The target is the ribosomal silencing factor RsfS from Lachnospiraceae.

Target sequence: MEEARLMIETAYKALTDKKASEVTVIDIHDVSTIADYFIITNGENSPHVHALVENVQEQMYKAGFACKSVEGFRSANWVLLDYGDIVVNVFSKEDRRFYDLERIWRDGKVISDLSEL

Starting minibinder: PLILKVLYELAERAKGDYEDLIKLQDLFNPVVEDMFESGEISEEDIEMIDYLDEKFEEYIEEAENN

Folding the sequences together gives this model.
Amino acid sequence: MEEARLMIETAYKALTDKKASEVTVIDIHDVSTIADYFIITNGENSPHVHALVENVQEQMYKAGFACKSVEGFRSANWVLLDYGDIVVNVFSKEDRRFYDLERIWRDGKVISDLSEL
Amino acid sequence: PLILKVLYELAERAKGDYEDLIKLQDLFNPVVEDMFESGEISEEDIEMIDYLDEKFEEYIEEAENN
């Protein structure tokens, strides 16, 4: 199994296990130098955002993937987890809906089913 | 920090779209506030923040006039 695919599957499961309702994966490898994939989701409130982030960190660590940085954790408005090949973004519900970031990155390839990896 | 690089790429992609640029500027401002409140902000971070602030204003003005 490809390492990036395992990272995505691990992060995706960590998010859904903690009840993230809308998890979007975008292949940005051809259109960005930031990462190969963006994962975008939201929590319902600050405690939920924190729980999502903490579970991603825990499950990724157990799978052997090092987190390079976590940005924005304290405020829980936009928390960015940098894993190199993938970047996980967890927003407050209000910020994600209002800003619609996945639409701005729409020239990437939205992955509707993880099997497409 | 990576979040500023992400905002820069988003601004470039939203160039010419007034509504998207306004939304991104509204997202950018709280990010900057969080960085200053953390107390771990470098001079390079400050330079990037100033650059982005200028780019948002420039791109918004350009989109508004077109």
């Amino acid at each position: 199994m490809e390492e990036a695919r395992l990272m995505i599957e691990t992060a995706y499961k960590a998010l859904t296990d903690k009840k993230a309702s809308e998890v979007t994966v975008i292949d940005i490898h051809d259109v960005s130098t930031i990462a190969d994939y963006f994962i975008i989701t939201n929590g319902e409130n600050s405690p939920h955002v924190h729980a999502l982030v903490e579970n991603v960190q825990e499950q990724m660590y157990k799978a052997g993937f090092a987190c390079k940085s976590v940005e924005g954790f304290r405020s829980a408005n936009w928390v960015l987890l940098d894993y190199g090949d993938i970047v996980v973004n967890v927003f407050s519900k209000e910020d994600r809906r209002f800003y619609d970031l996945e639409r701005i990155w729409r020239d990437g390839k939205v992955i509707s089913d993880l099997s497409e990896l | 920090p990576l979040i500023l690089k992400v905002l820069y790429e988003l601004a470039e992609r939203a160039k010419g779209d007034y509504e998207d640029l306004i939304k991104l500027q509204d997202l950018f401002n709280p990010v900057v506030e969080d960085m200053f409140e953390s107390g771990e902000i470098s001079e390079e971070d400050i330079e990037m923040i100033d650059y982005l602030d200028e780019k948002f204003e420039e791109y918004i003005e350009e989109a508004e006039n077109n």

All structures and binding effects here are computed rather than measured, so they may be mistaken.

The first step is D26H in the binder's second helix, and predicted binding comes out level with the starting design. The aspartate hydrogen-bonds to target Y99 through its backbone, and histidine does the same. A backbone bond needs no particular side chain, which may explain the tie. Binder L27 loses touch with target F91 at no apparent cost. The starting design remains the current lead.

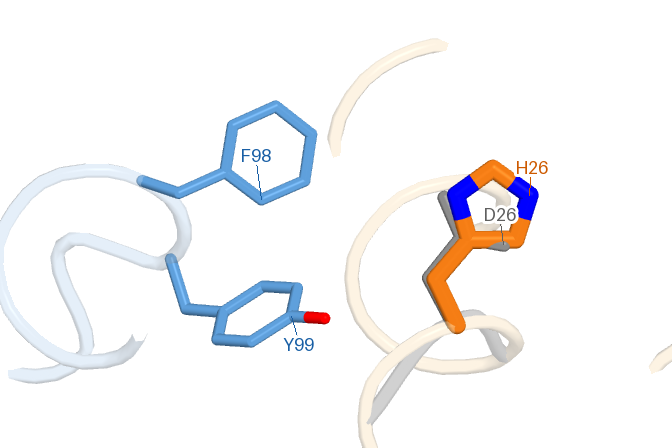
D26H beside target F98 and Y99, with the old side chain in gray, the new one in orange and target residues in blue. Each close-up shows one of several predicted models, with close polar atoms joined by dashes; a bond that most other predictions lack is treated as absent in the text.

Taken alone, P30K in helix 2 is predicted to bind more tightly than the current lead. The proline has no lasting contact with RsfS, whereas lysine forms a salt bridge with target D95. New hydrogen bonds also run from binder E9 and K23 to the backbones of target T33 and F98, respectively, and from binder D26 to target Y99, while binder L27 leaves target F91. The charge pair is a plausible cause, though removing a proline could also help the helix. P30K is carried forward.

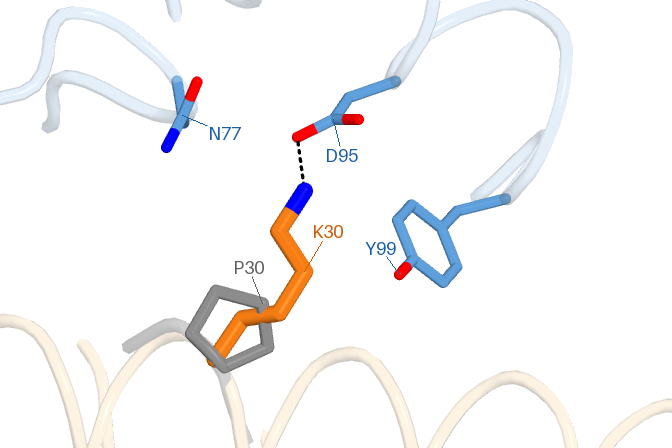
P30K with target N77, D95 and Y99.

Next is L10A in helix 1. Predicted verdict: a large gain. Leucine lies against target L101, I104 and W105, and alanine reaches only W105. Its neighbors pick up contacts, however: binder E9 gains a hydrogen bond and packing with W105, and binder R13 settles against I104, although binder L24 loses that residue. My reading is that leucine crowds this spot and a methyl group lets the surrounding helix fit better. L10A joins the current lead.

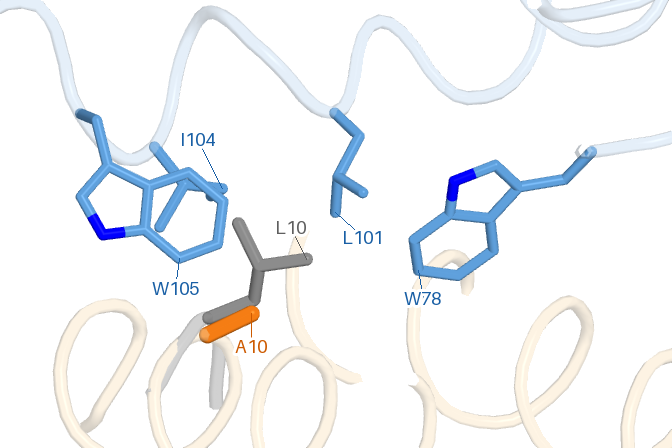
L10A with target W78, L101, I104 and W105.

For K5R in helix 1, the computed result is parity with the current lead. Lysine only grazes target I34, and arginine grazes both T33 and I34. Exchanging one long, positive side chain for another at the margin of the site probably gives RsfS little to distinguish, and K5 stays.

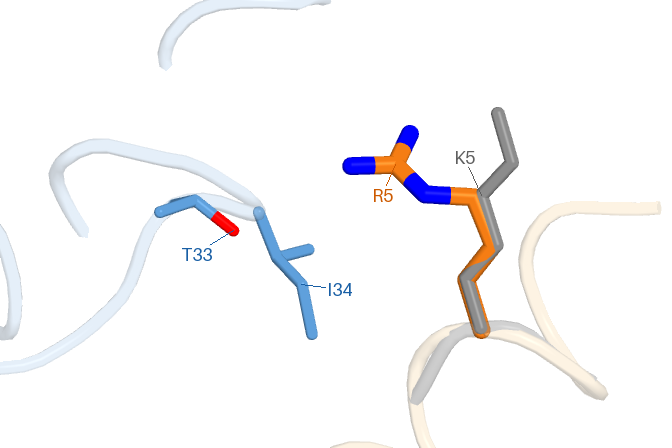
K5R near target T33 and I34.

On its own, V6R in helix 1 is expected to bind far less tightly than the current lead. Valine sits among target I34, F38, W78 and W105, and arginine touches the same residues, so the contacts alone do not explain the drop. The chemistry suggests a reason: this is a hydrophobic pocket, and arginine brings extra bulk and a charge with no acidic partner. V6 is kept.

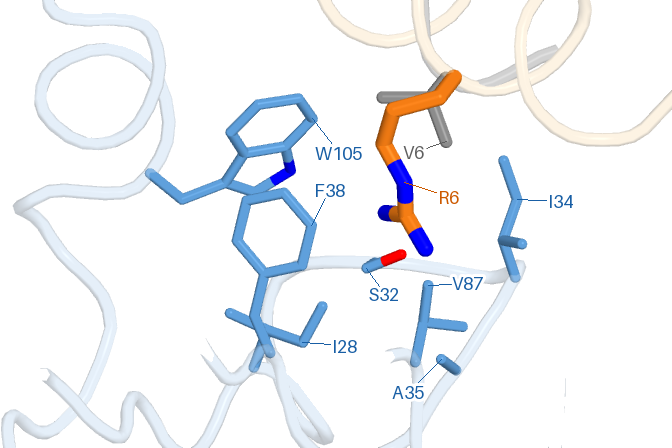
V6R among target I28, S32, I34, A35, F38, V87 and W105.

The next step tries E9Q in helix 1. Modelled verdict: neutral. Like glutamate, glutamine hydrogen-bonds to target S32 and W105 and rests against S32, I34 and W105. Only the bond to the target T33 backbone goes. This suggests that shape and hydrogen bonding matter more here than negative charge. The current lead keeps E9.

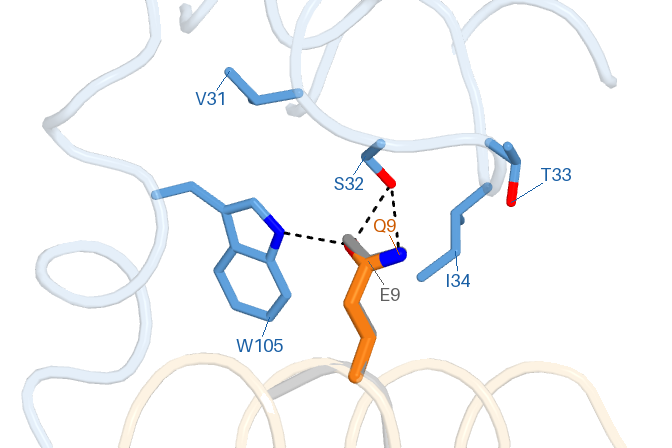
E9Q with target S32, T33, I34 and W105.

With E9R at the same position, the predicted result is a loss relative to the current lead. Arginine still lies against target I34 and W105, but the hydrogen bonds to S32, W105 and the T33 backbone disappear. Binder V6 and A10 also lose contact with W105. Glutamate and glutamine both offer an oxygen that accepts hydrogen bonds, while the longer arginine side chain is a donor, which likely makes it a poor match. The replacement is dropped.

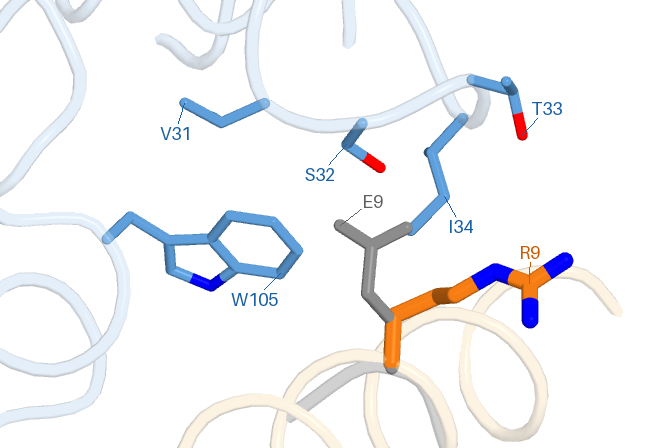
E9R with target S32, T33, I34 and W105.

By itself, K23Y in helix 2 is predicted to bind about as tightly as the current lead. Lysine hydrogen-bonds to the backbone of target F98, and tyrosine leans against that residue instead. Elsewhere, binder E9 adds a hydrogen bond to target T33 and binder L24 regains target I104. The trade appears to be even, so K23 stays.

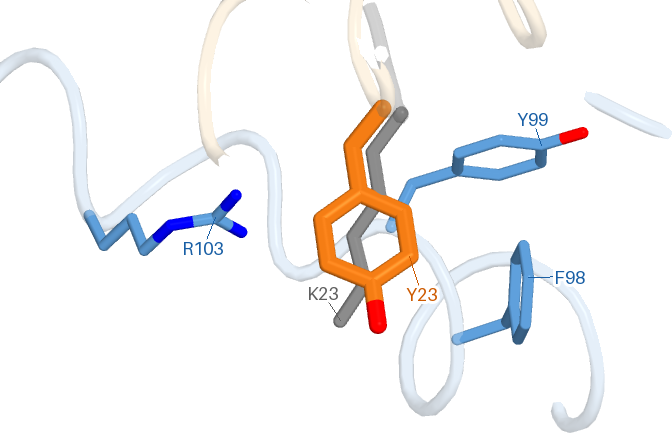
K23Y beside target F98, Y99 and R103.

Now R13W in helix 1. Computed verdict: a large loss. Arginine hydrogen-bonds to the backbones of target V31 and I104, lies along V31, I104 and W105, and forms a salt bridge with target D107. Tryptophan keeps the V31 bond and some packing but gives up the salt bridge, the I104 bond and the W105 contact. Binder E9 also stops packing against W105. A rigid, neutral ring seems unable to stand in for a flexible chain with a positive tip, and R13 is retained.

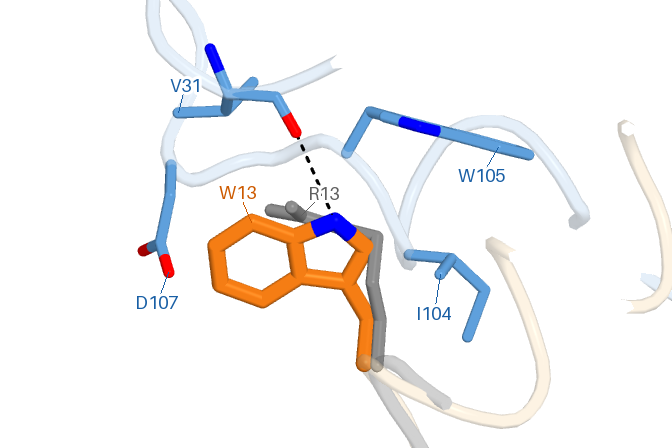
R13W with target V31, I104, W105 and D107.

When D20G in helix 2 is examined, modelled binding matches the current lead. Aspartate forms a salt bridge with target R103, which glycine hardly reaches. Binder A10 gains contact with target I104, while binder R13 loses its packing against target V31. The salt bridge appears dispensable, as charge pairs exposed to water often are, but removing it brings no benefit and D20 stays.

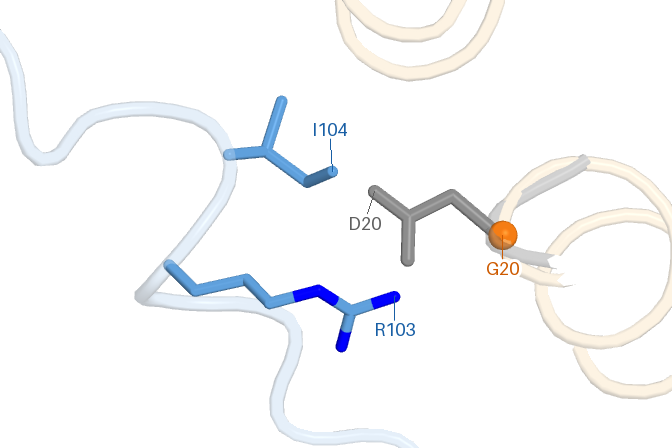
D20G near target R103 and I104.

As a single replacement, I3Y in helix 1 is expected to bind less tightly than the current lead. Isoleucine fits against target E71, W78 and L80, and its backbone hydrogen-bonds to E71. Tyrosine keeps all of that, adding contact with target G72 and a bond to the W78 backbone. Binder E9 gains a bond to target T33, and binder V6 loses target F38. These contacts do not readily explain a predicted loss, though the stiff ring may be awkward to accommodate. I3 is kept.

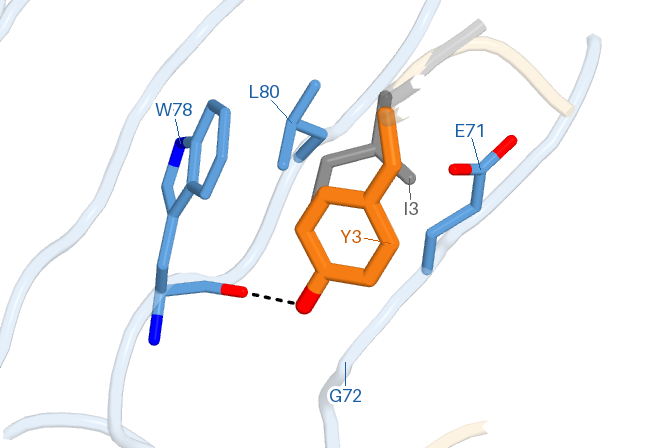
I3Y with target E71, G72, W78 and L80.

The following step is P1S, in the loop at the binder's N terminus. Predicted verdict: a gain. Proline only brushes target E71, whereas serine hydrogen-bonds to it. The backbones of binder L2 and I3 already bond to E71, so a small polar residue here plausibly helps fasten the start of helix 1. P1S is carried forward alongside P30K and L10A.

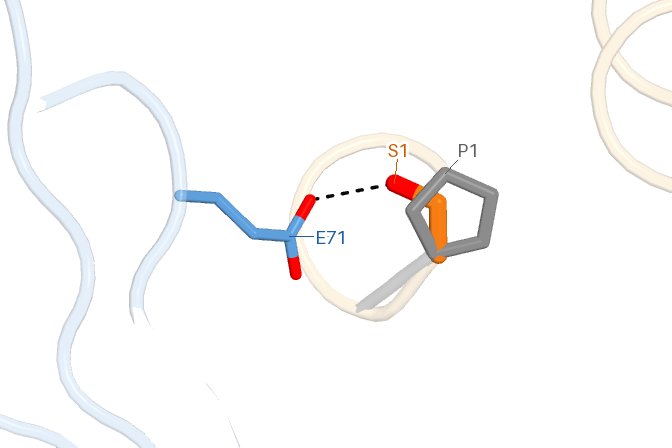
P1S beside target E71.

For K23R in helix 2, the binding prediction is a tie with the current lead. The lysine's bond to the target F98 backbone gives way to packing against target Y99, and the arginine's positive charge comes close to that of target R103. The new packing may offset the lost bond and any repulsion, or the position may simply contribute little. K23 stays.

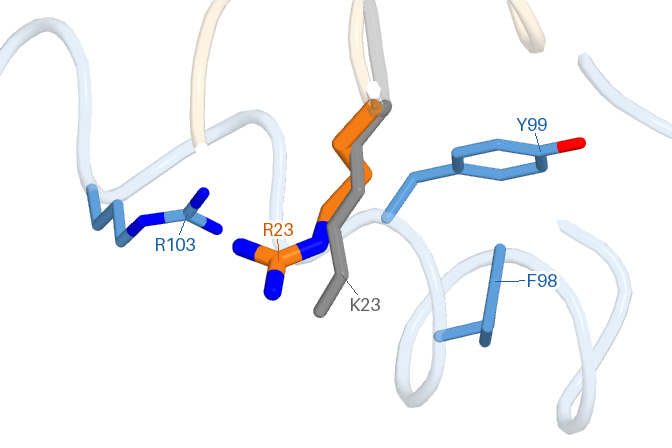
K23R beside target F98, Y99 and R103.

Taken alone, D26L in helix 2 is expected to bind about as well as the current lead. Aspartate now both hydrogen-bonds to target Y99 and rests against it, while leucine contacts the neighboring F98 instead. Together with the earlier histidine result, this suggests that these target aromatics accept quite different partners at binder position 26. The replacement is not adopted.

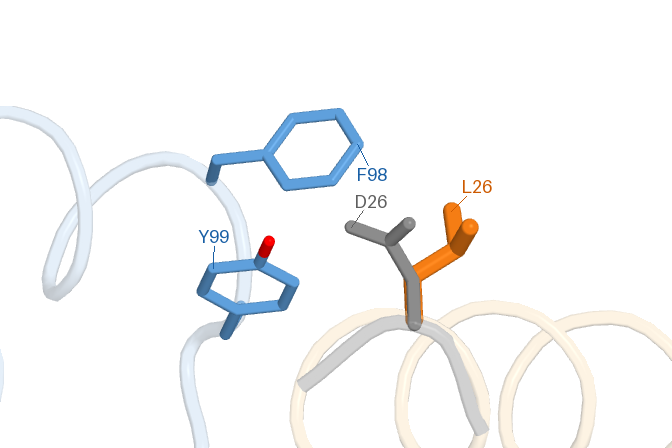
D26L beside target F98 and Y99.

Next comes I3R in helix 1. Modelled verdict: neutral. Arginine preserves isoleucine's contacts with target E71, W78 and L80, and adds a salt bridge to E71 and a bond to the W78 backbone. Binder A10 gains target I104, and binder V6 loses target F38. Tyrosine also costs that F38 contact, so its loss alone cannot decide the outcome. Arginine's flexibility or its charge pair may compensate where tyrosine cannot. I3 remains.

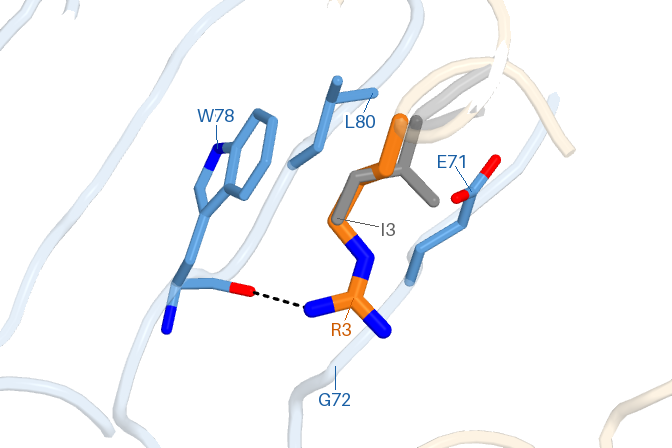
I3R with target E71, G72, W78 and L80.

Examining R13K in helix 1 gives predicted parity with the current lead. Lysine retains the salt bridge to target D107, the bond to the target V31 backbone and the packing against I104 and W105, losing only the I104 backbone bond. Binder E9 adds a bond to target T33, and binder A10 reaches I104. Set beside R13W, this points to a flexible, positive side chain as the feature that counts. The current lead keeps R13.

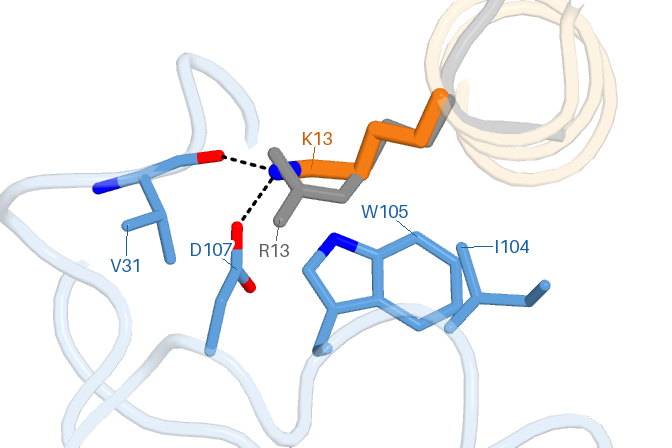
R13K with target V31, I104, W105 and D107.

On its own, S1W at the N terminus is predicted to bind far more weakly than the current lead. Serine's hydrogen bond to target E71 is replaced by one from the tryptophan backbone, and binder E9 gains a bond to target T33. The hydroxyl is gone and the large ring finds no steady packing partner. That may be part of the cause, though the contacts hardly account for so large a drop. S1 stays.

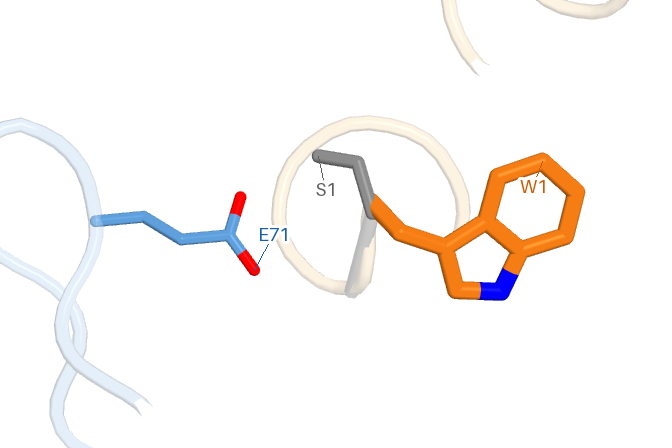
S1W beside target E71.

Then K30H in helix 2. Computed verdict: neutral. Lysine lies against target N77 and pairs with target D95, while histidine does neither and merely skims target Y99. This changes how P30K reads: if the salt bridge can go without a clear cost, much of that gain may come from removing proline, which lacks the backbone NH that a helix uses for hydrogen bonding. K30 is retained.

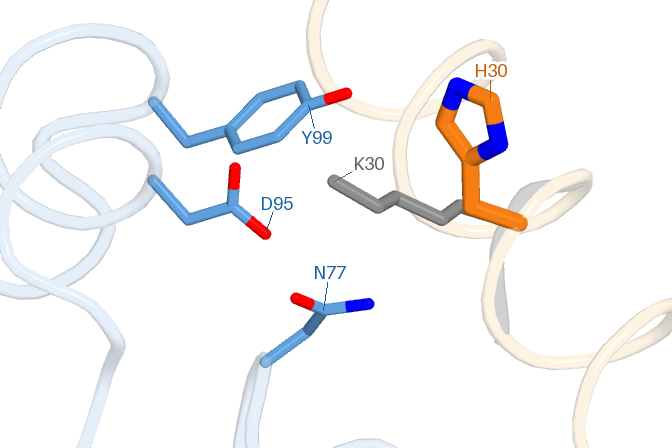
K30H with target N77, D95 and Y99.

For K5H in helix 1, modelled binding is on a par with the current lead. Histidine, like lysine, makes only glancing contact with target I34. This agrees with K5R and suggests that position 5 lies outside the working part of the interface. The replacement is not kept.

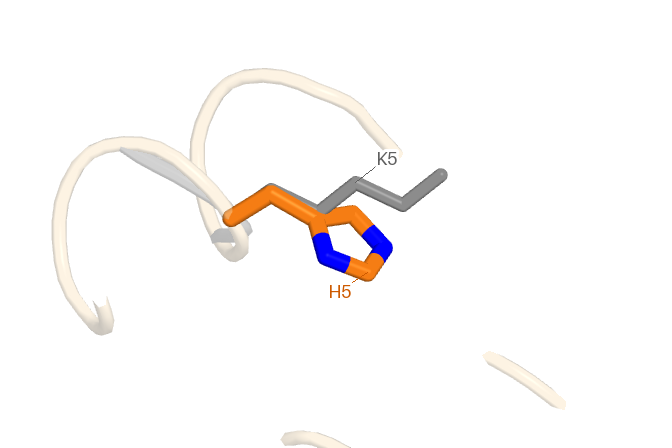
K5H, with no target residue close enough to be drawn.

The best design overall combines P1S, L10A and P30K. It is predicted to bind far better than the starting design, and its interface is modelled with confidence.

Final sequence: SLILKVLYEAAERAKGDYEDLIKLQDLFNKVVEDMFESGEISEEDIEMIDYLDEKFEEYIEEAENN

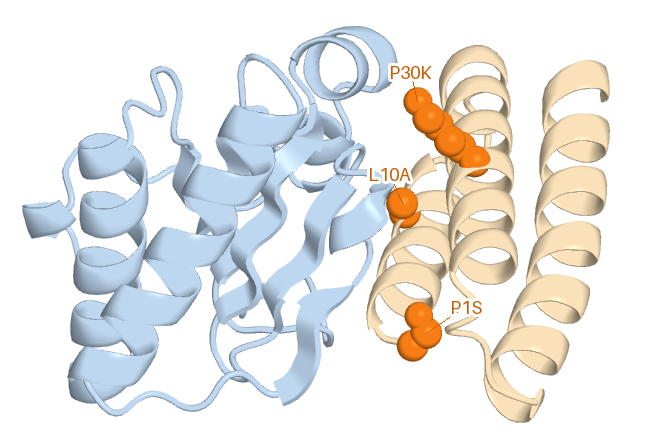
The whole final complex, with the target in pale blue, the binder in pale orange and the side chains that differ from the start as orange spheres.

The predictions favor a binder that lays compact, nonpolar side chains from helix 1 on the hydrophobic surface formed by target I34, F38, W78, L80 and W105. Binder L2, I3, V6, L7 and A10 do this job, although L2 and L7 are never varied. Valine is strongly preferred to arginine at position 6, and alanine to leucine at position 10. Position 3 takes isoleucine or arginine more readily than tyrosine.

Around that core, the favored polar residues are serine at binder position 1 for target E71, glutamate or glutamine at position 9 for target S32 and W105, and arginine or lysine at position 13 for target D107.

Helix 2 extends the modelled interface. Binder L27 lies against target W78, Y99 and L101, binder V31 meets W78, and binder D34 bonds to target S75, though none of these is tested by replacement. Binder positions 20, 23 and 26 tolerate the alternatives tried. At position 30, lysine is favored over proline, and histidine does about as well as lysine.

The predictions argue against a bulky charged residue at binder position 6, a side chain that cannot accept hydrogen bonds at 9, extra bulk at 10, proline at 30, and large aromatic rings at 1, 3 or 13.